Student: The target is a phasin domain-containing protein from unclassified Gammaproteobacteria.

Target sequence: MANDITKQWDEISKTAIESMKELGSINTTVIEKLTEQQLAVLNTCMQASQKELDLAASEKNIRDPQSLLAAQAELVAEYNSRLMNIVQSTGGILMNCNNEITDWADKGISVAQKSATKASPITIKKTAKKKTKKK

Starting minibinder: SPFGSLLHFLFRFFHRIMFNQIFKFLEIVLKFLKNLRKIFKIGIKILKILGDEELEEEFEEQEEEMEEMEEELEEEMEELEEAMAA

Predicted complex (target, then binder):
């Protein structure tokens, strides 16, 4: 009688700890990916800055504004596109992480419901199927 | 000098375009980190109840890393706002 309650608590605690380890793993993965994107932004900015300096050093005749506009437009197109791709990739990383956290939370709720049913073996309760709208 | 004015205008215009993209990146990451850190603070409280000191310490370290990253991103956003105002 009392021995079974202690064993049930141990099982619930171990399951909860394993679930928290999973959350920690999700976080470690997303932080690593975000750090990679941060480095990609930094590298893109450094390369763009170097190209701007190279352009300034190579332009001897500033009286040719059409040549200057063409060079600047090429720089803008290349590096803006790279930065926009990084922003889009980051959005995908965050969306995937939100999905993983949602799945983790749903799994945790399912496990908690099973444990509550198991801990009350005499009580037969139907969990009413309800759609809960959350904000 | 008309050419000096044109070069200055082009330089500011291209820098502003690039700064806007960097600002978007910083905003979405910062908002995400703030929300995720709230979840981890709750997790730390749960781990204290469960008595797993090793995992609690790991969560505290991860929460601190996210806080440091948030502070870094906030400083970068402040620097960008100053650069865009100049």
């Amino acid at each position: 009688m009392a021995n079974d309650i202690t064993k049930q608590w141990d099982e619930i605690s171990k399951t909860a700890i394993e679930s928290m380890k999973e959350l920690g793993s999700i976080n470690t993965t997303v932080i690593e990916k975000l750090t990679e994107q941060q480095l990609a932004v930094l590298n893109t900015c450094m390369q763009a800055s170097q190209k701007e300096l190279d352009l300034a050093a190579s332009e001897k005749n500033i009286r040719d504004p059409q040549s200057l506009l063409a060079a600047q437009a090429e720089l803008v197109a290349e590096y803006n596109s790279r930065l926009m791709n990084i922003v889009q990739s980051t959005g995908g990383i965050l969306m995937n992480c939100n999905n993983e956290i949602t799945d983790w939370a749903d799994k945790g709720i399912s496990v908690a419901q099973k444990s509550a049913t198991k801990a009350s073996p005499i009580t037969i309760k139907k969990t009413a199927k309800k759609k809960t709208k959350k904000k | 000098s008309p050419f000096g004015s044109l070069l200055h205008f082009l330089f500011r215009f291209f820098h502003r375009i690039m700064f806007n993209q960097i600002f978007k990146f910083l905003e979405i990451v910062l908002k995400f980190l703030k929300n995720l850190r709230k979840i981890f603070k709750i997790g730390i409280k749960i781990l204290k109840i469960l008595g797993d000191e090793e995992l609690e310490e790991e969560f505290e370290e991860q929460e601190e890393e996210m806080e440091e990253m948030e502070e870094e991103l906030e400083e970068e956003m402040e620097e960008l706002e100053e650069a865009m105002a100049a």

Tutor: All the structures and binding outcomes here are computed, not measured.

Student: Is F25Q/F32H, written F25→Q/F32→H, predicted to be deleterious to binding?

Tutor: Yes, severely. Both phenylalanines sit on the binder's first helix: F25 lies against target Q37, Q38, V41 and T90, and F32 against target V30, L34, L94 and C97. The mutant cannot be placed on the target with confidence. Polar side chains probably suit these largely nonpolar patches poorly, though either mutation could be responsible. The starting design remains the baseline.

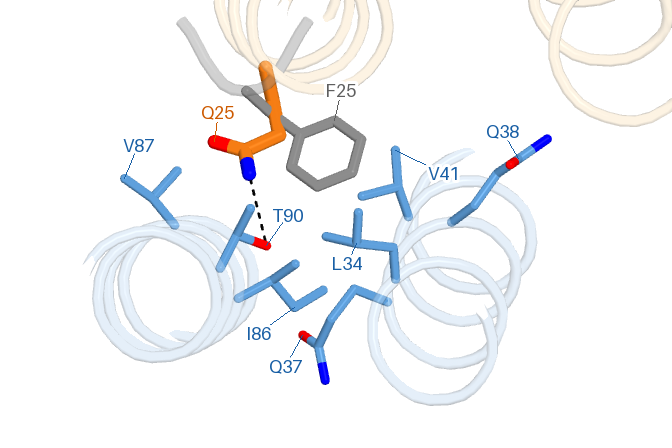
F25→Q near target Q37, Q38, V41 and T90, with the old side chain gray, the new one orange and target residues blue. Each close-up shows one of several predicted models, with close polar atoms joined by dashes; the text goes by what most predictions agree on, which may be fewer bonds.

Student: Assume F3→M/L7→H were introduced. Is binding predicted to drop?

Tutor: No, it's predicted to rise. Near the start of the first helix, F3 touches target P65, whereas M3 finds no consistent partner. L7 only grazes target L68, and H7 rests against it more fully. That closer fit may help, but the two effects can't be separated. Both mutations enter the baseline.

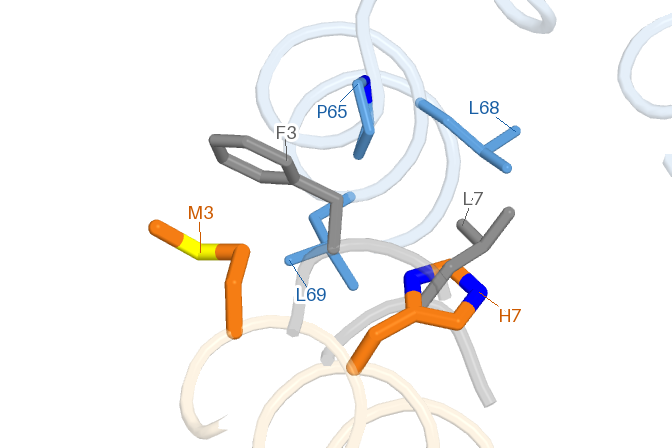
F3→M/L7→H near target P65, L68 and L69, with the old binder laid onto the new pose.

Student: Does F59→R/E65→V make a better or a worse binder in the predictions?

Tutor: A much worse one, with no reliable bound arrangement. On the second helix, F59 covers target M20, L23 and G24, while E65 merely brushes target I31. Putting a charge on the nonpolar patch under F59 is a plausible cause, though V65 may contribute.

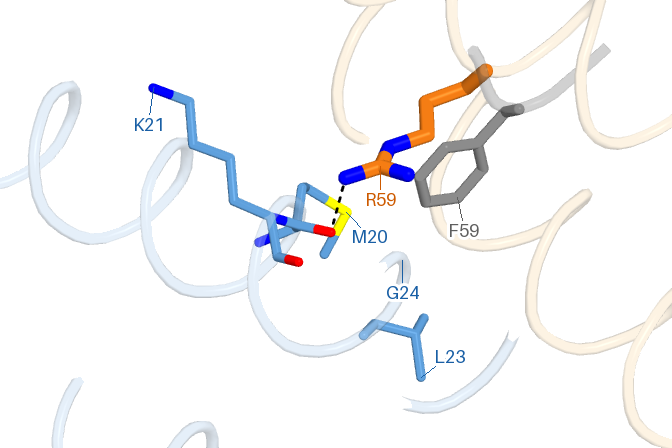
F59→R beside target M20, L23 and G24.

Student: H15→Y/F32→Y: keep or toss, going by predicted binding?

Tutor: Either; it is about the same, so the baseline stays. Y32 retains the phenylalanine's contacts, and its hydroxyl adds a hydrogen bond to target N27. H15 has no consistent partner in this baseline, and Y15 only skims target E52 and V76. Elsewhere, binder F14 loses target Q72 and binder L50 loses target A16, so small gains and losses may cancel.

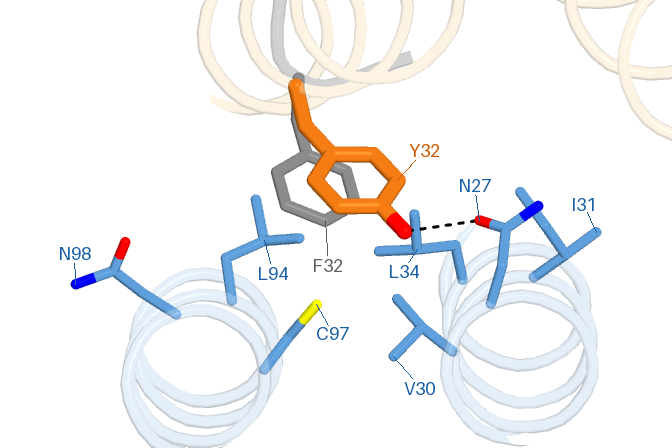
F32→Y among target N27, V30, L34, L94 and C97.

Student: What is the expected affinity change for L10→F/L47→G?

Tutor: A large decrease, and the complex becomes uncertain. Toward opposite ends of the first helix, L10 meets target L69 and L47 meets target M20. Glycine removes a nonpolar side chain and tends to destabilize helices, while phenylalanine may crowd L69. Either could do the damage.

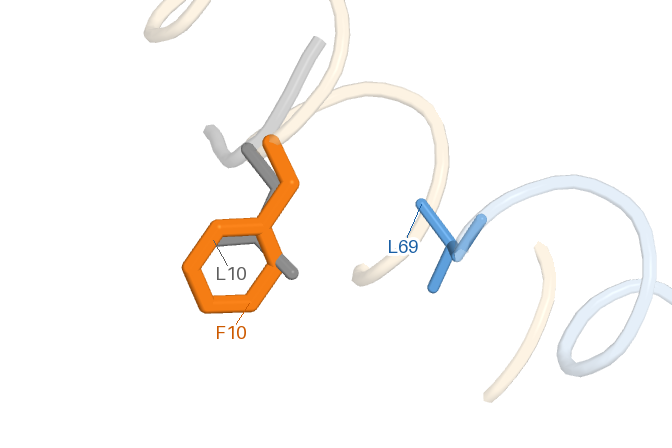
L10→F beside target L69, with the mutant laid onto the earlier design's pose.

Student: Do the predictions find F25→S/L50→Q deleterious?

Tutor: Yes, strongly, leaving no trustworthy pose. Serine is too short to span the ring's patch around target V41 and T90. Glutamine puts a polar group where L50, at the end of the first helix, touches target S13, A16 and I17. Lost hydrophobic contact is a likely reason, but this F25 mutation also comes with a companion.

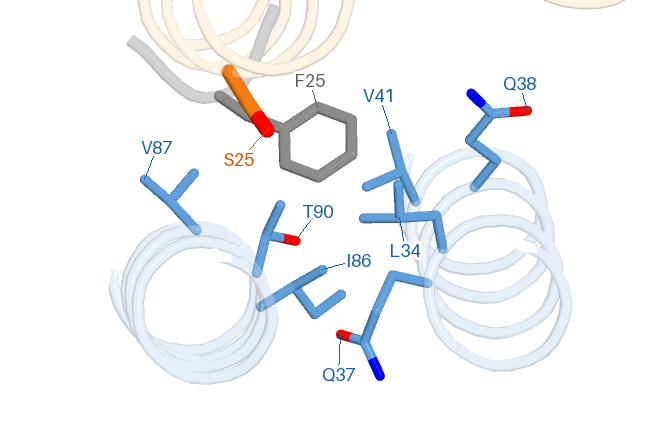
F25→S near target Q37, Q38, V41 and T90.

Student: Suppose we introduce I22→L/F32→W. Is binding predicted to drop?

Tutor: Yes, sharply. W32 touches the same target residues as F32. L22, midway along the first helix, keeps target V41 and C45 but loses L83. Binder F14, Q21 and I28 also lose target Q72, M84 and L94, respectively. The bulkier ring or the altered branching at 22 may shift how the helix sits.

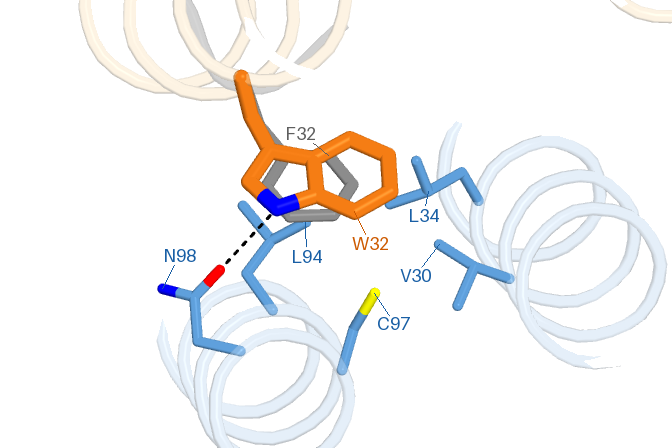
F32→W among target V30, L34, L94 and C97.

Student: Is the modelled binder better or worse with F40→M/L47→Y?

Tutor: Far worse, with no dependable placement on the target. In the baseline, F40 on the first helix lies against target L23 and N27, and L47 against target M20. Both replacements retain considerable nonpolar surface, so shape may be the problem: a flexible chain replaces a ring, and a bulky ring replaces leucine.

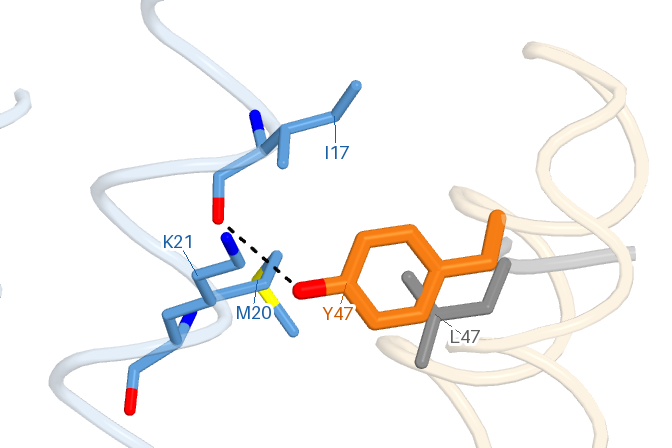
L47→Y beside target I17, M20 and K21.

Student: Keep or toss L33→A/E72→S?

Tutor: Toss; predicted binding worsens greatly. L33 lightly touches target I31 and L34, which alanine no longer does. On the second helix, E72 only grazes target Q38, while S72 hydrogen-bonds to it, as does binder E76. Binder F40 also gains target G24. However, binder I17, Q21 and I28 lose target N80, M84 and L94, respectively. The new bonds apparently don't compensate for a less well-seated first helix.

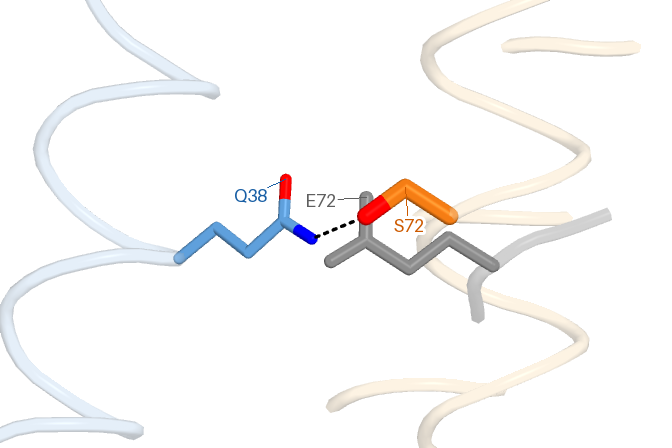
E72→S beside target Q38.

Student: What affinity change is expected from I49→A?

Tutor: A decrease. Neither isoleucine nor alanine makes a lasting target contact from this spot late in the first helix, so the contacts don't explain it. I49 might support the binder's own fold, but that is conjecture.

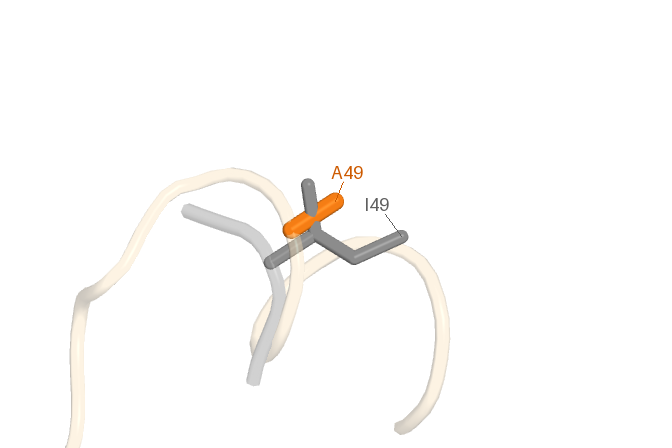
I49→A, with no target residue close enough to be drawn.

Student: Is F32→L deleterious in the model?

Tutor: Yes. Leucine still reaches target V30, L34, L94 and C97, while binder I39 gains target I101 and binder D52 loses target I17. This mutation comes alone, so the predicted loss belongs to it. I infer that a six-membered aromatic ring fills the site better, which fits the level result with tyrosine and the poor one with the larger tryptophan.

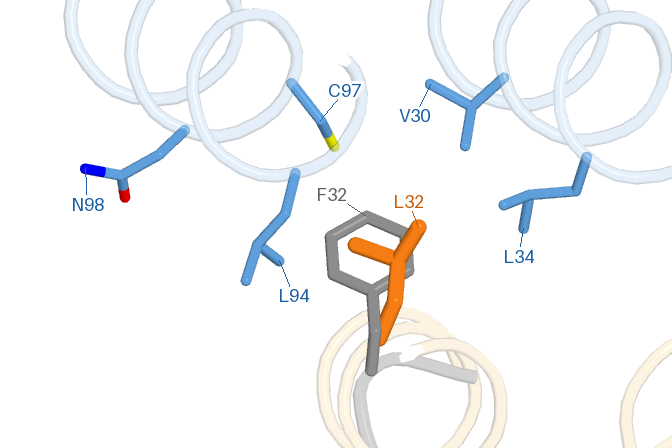
F32→L among target V30, L34, L94 and C97.

Student: With Q62→R/M66→H in place, is binding predicted to drop?

Tutor: Yes, it's predicted to drop. On the second helix, Q62 hydrogen-bonds to target N27; R62 instead bonds to target T28 and the backbone of G24. H66 bonds to target N27 but gives up methionine's packing against N27 and I31. Binder I22 also loses target V41, and binder F59 loses target G24. The lost packing may outweigh the added polar bonds.

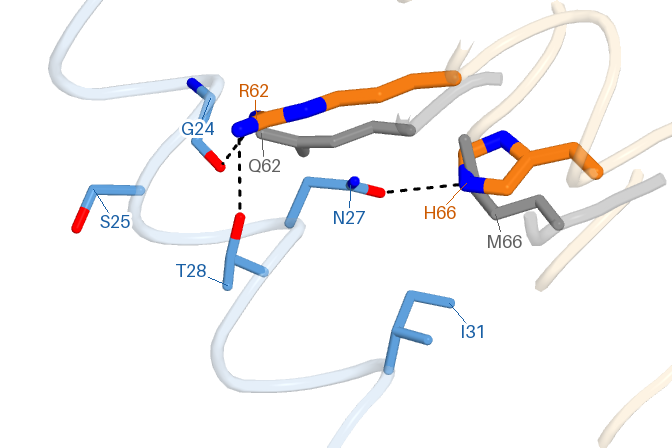
Q62→R/M66→H near target G24, N27, T28 and I31.

Student: Would F14→W/M69→H give a better or a worse binder?

Tutor: A worse one, by prediction. F14 sits on target Q72, A73 and V76; the larger tryptophan keeps V76 but trades the others for A48 and Y79. On the second helix, M69 touches target L34, whereas H69 hydrogen-bonds to target Q38. Binder M18 gains target C45, but binder L55 and M66 lose target M20 and N27, respectively. Both helices change contacts, so neither mutation can be singled out.

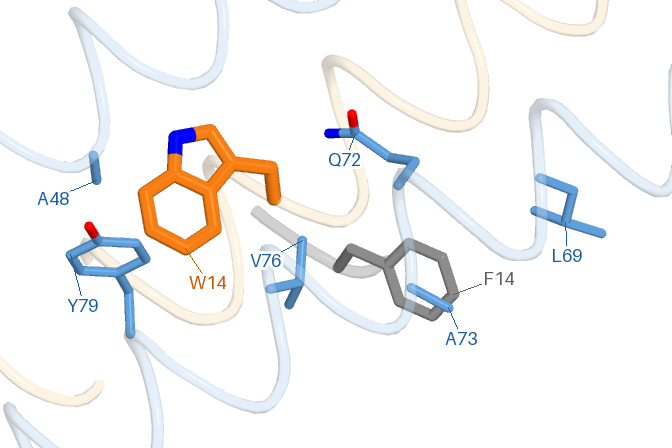
F14→W among target A48, Q72, A73, V76 and Y79.

Student: And F40→L/M66→L, keep or toss?

Tutor: Toss; computed binding worsens. L40 loses target L23 and scarcely reaches N27, while L66 keeps target I31 but loses N27. Farther away, binder L10, I17 and Q21 lose target L69, N80 and L83, respectively. Leucine is hydrophobic too, but seems to lack the reach of the residues it replaces.

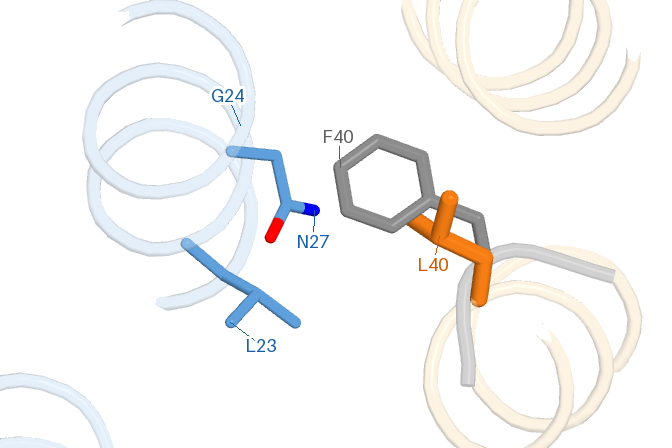
F40→L near target L23, G24 and N27.

Student: What is the expected affinity change for F11→S?

Tutor: An increase. In the baseline, this first-helix phenylalanine makes only glancing contact with target E52 and Q72. Serine hydrogen-bonds to E52. A small hydroxyl plausibly suits that carboxylate better than a large, underused nonpolar ring. The mutation earns the gain by itself and joins the baseline.

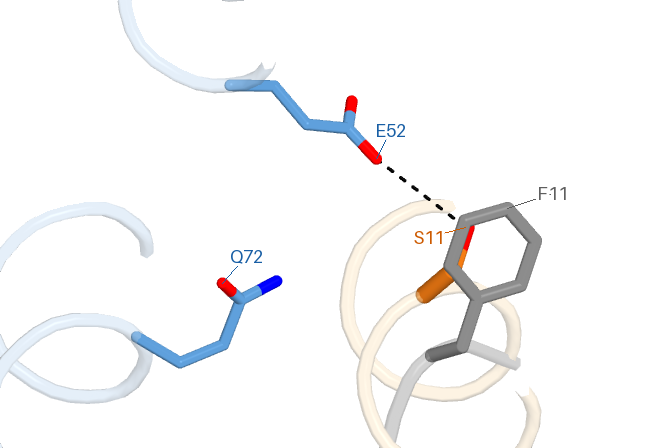
F11→S near target E52 and Q72, with the old binder laid onto the new pose.

Student: Is M3→F/H7→L predicted to be deleterious?

Tutor: Yes. It restores the starting residues. With S11 present, M3 lies against target I62, R63 and P65, while F3 touches only P65. H7 now just brushes target A56, whereas L7 contacts target L68 and L69. So the M3/H7 pair is favored again, though closer contact at 7 can't be the explanation this time. Methionine's wider reach may matter here. The pair stays.

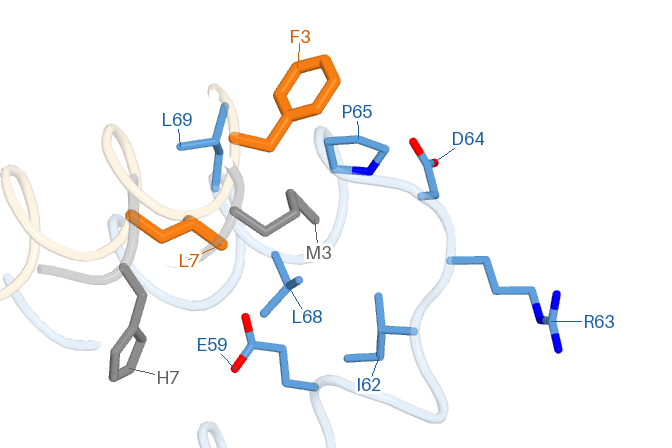
M3→F/H7→L near target I62, R63, P65, L68 and L69.

Student: Assume L50→P/F59→W were introduced. Would predicted binding drop?

Tutor: Yes, steeply, with no convincing complex. L50 touches target S13 and A16, and proline there could distort the end of the helix. Tryptophan may be too large for F59's site on target M20, L23 and G24. Neither position is changed alone, so the cause stays open.

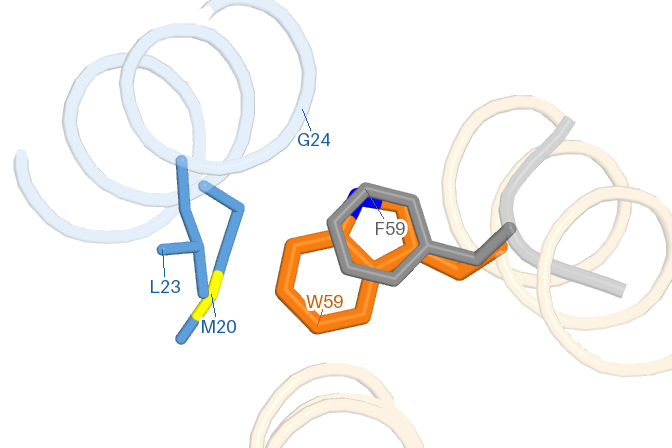
F59→W beside target M20, L23 and G24.

Student: Does M18→L/L36→Q make the predicted binder better or worse?

Tutor: Much better. On the first helix, M18 touches target A48, Y79 and L83; leucine gives up A48, keeps the other two and adds V76 and N80. L36 merely rests against target N27, whereas glutamine hydrogen-bonds to it. Binder H15 also gains a hydrogen bond to target E52, and binder Q62 one to the backbone of target G24. Snugger packing and an amide facing an amide could both contribute. Both mutations enter the baseline.

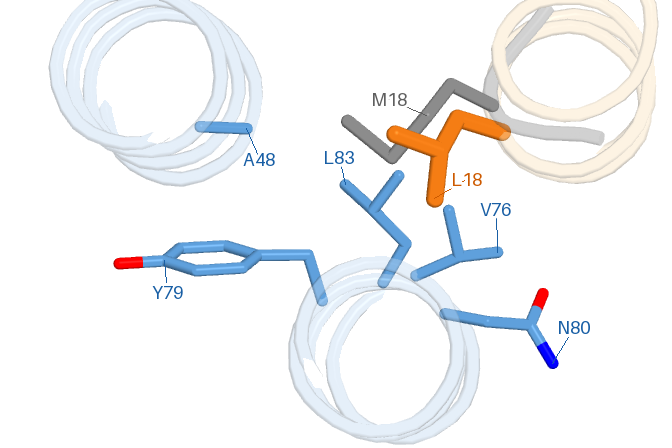
M18→L among target A48, V76, Y79, N80 and L83.

Student: Q21→R/F25→I: keep or toss?

Tutor: Toss; modelled binding worsens. R21 preserves glutamine's hydrogen bond to target N80 and its contact with L83, but loses M84. I25 keeps target V41 and trades Q37, Q38 and T90 for I86 and V87. Binder M3 and L6 gain contacts around target R63 to P65, but the bond from binder H15 to target E52 disappears, and binder I17 and K24 lose target N80 and V87. Isoleucine may cover the patch less well than a ring, though arginine could share the blame.

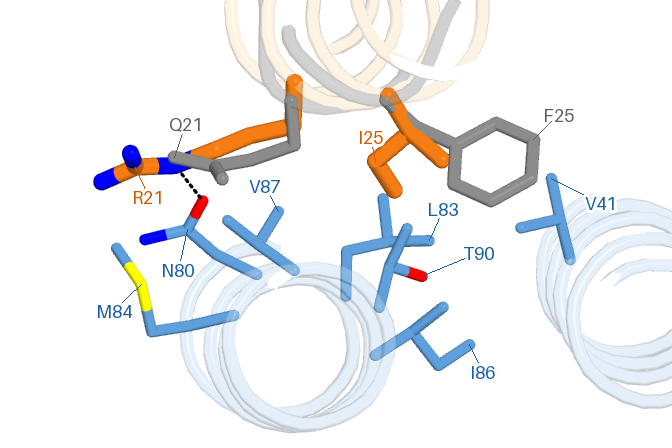
Q21→R/F25→I near target V41, N80, M84, V87 and T90.

Student: Which design comes out best overall?

Tutor: The one carrying F3→M/L7→H/F11→S/M18→L/L36→Q. It is predicted to bind far better than the start, with a confidently modelled interface.

Its sequence: SPMGSLHHFLSRFFHRILFNQIFKFLEIVLKFLKNQRKIFKIGIKILKILGDEELEEEFEEQEEEMEEMEEELEEEMEELEEAMAA

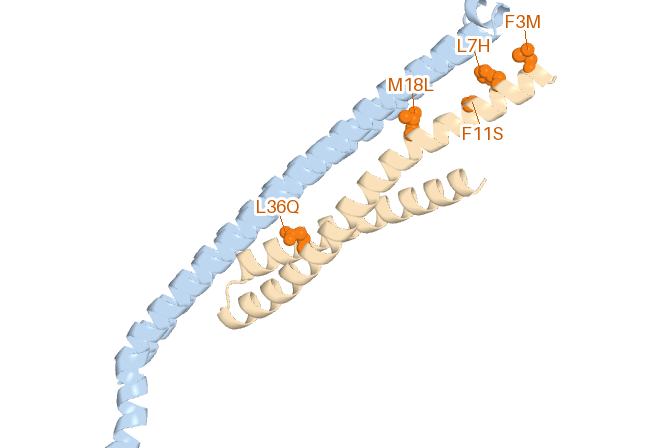
The whole final complex, with the target pale blue, the binder pale orange and side chains that differ from the start as orange spheres.

Student: What does this target want from a binder?

Tutor: The predictions favor a long, mostly hydrophobic helical face. Binder F14, I17 and L18 cover the area around target V76, I22 and F25 meet target V41, and F32 fills the site between target V30, L34, L94 and C97. There, phenylalanine beats leucine, and tyrosine appears tolerable. Farther along, binder L47, L50 and F59 cover the stretch from target S13 to G24, while F40 and M66 meet target N27. Support for most of these positions comes from paired mutations, so their individual importance is less certain.

The predictions also favor uncharged hydrogen-bonding side chains opposite polar target residues: binder S11 and H15 at target E52, Q21 at target N80, and Q36 and Q62 at target N27. At the binder's tip, they prefer M3 and H7 as a pair.

They disfavor mutants that put polar or charged groups on the nonpolar patches, enlarge the contacting phenylalanines to tryptophan, or place glycine or proline in the helix. An extra hydrogen bond tends not to pay when packing is lost with it, and even a residue away from the target, such as binder I49, can be worth keeping.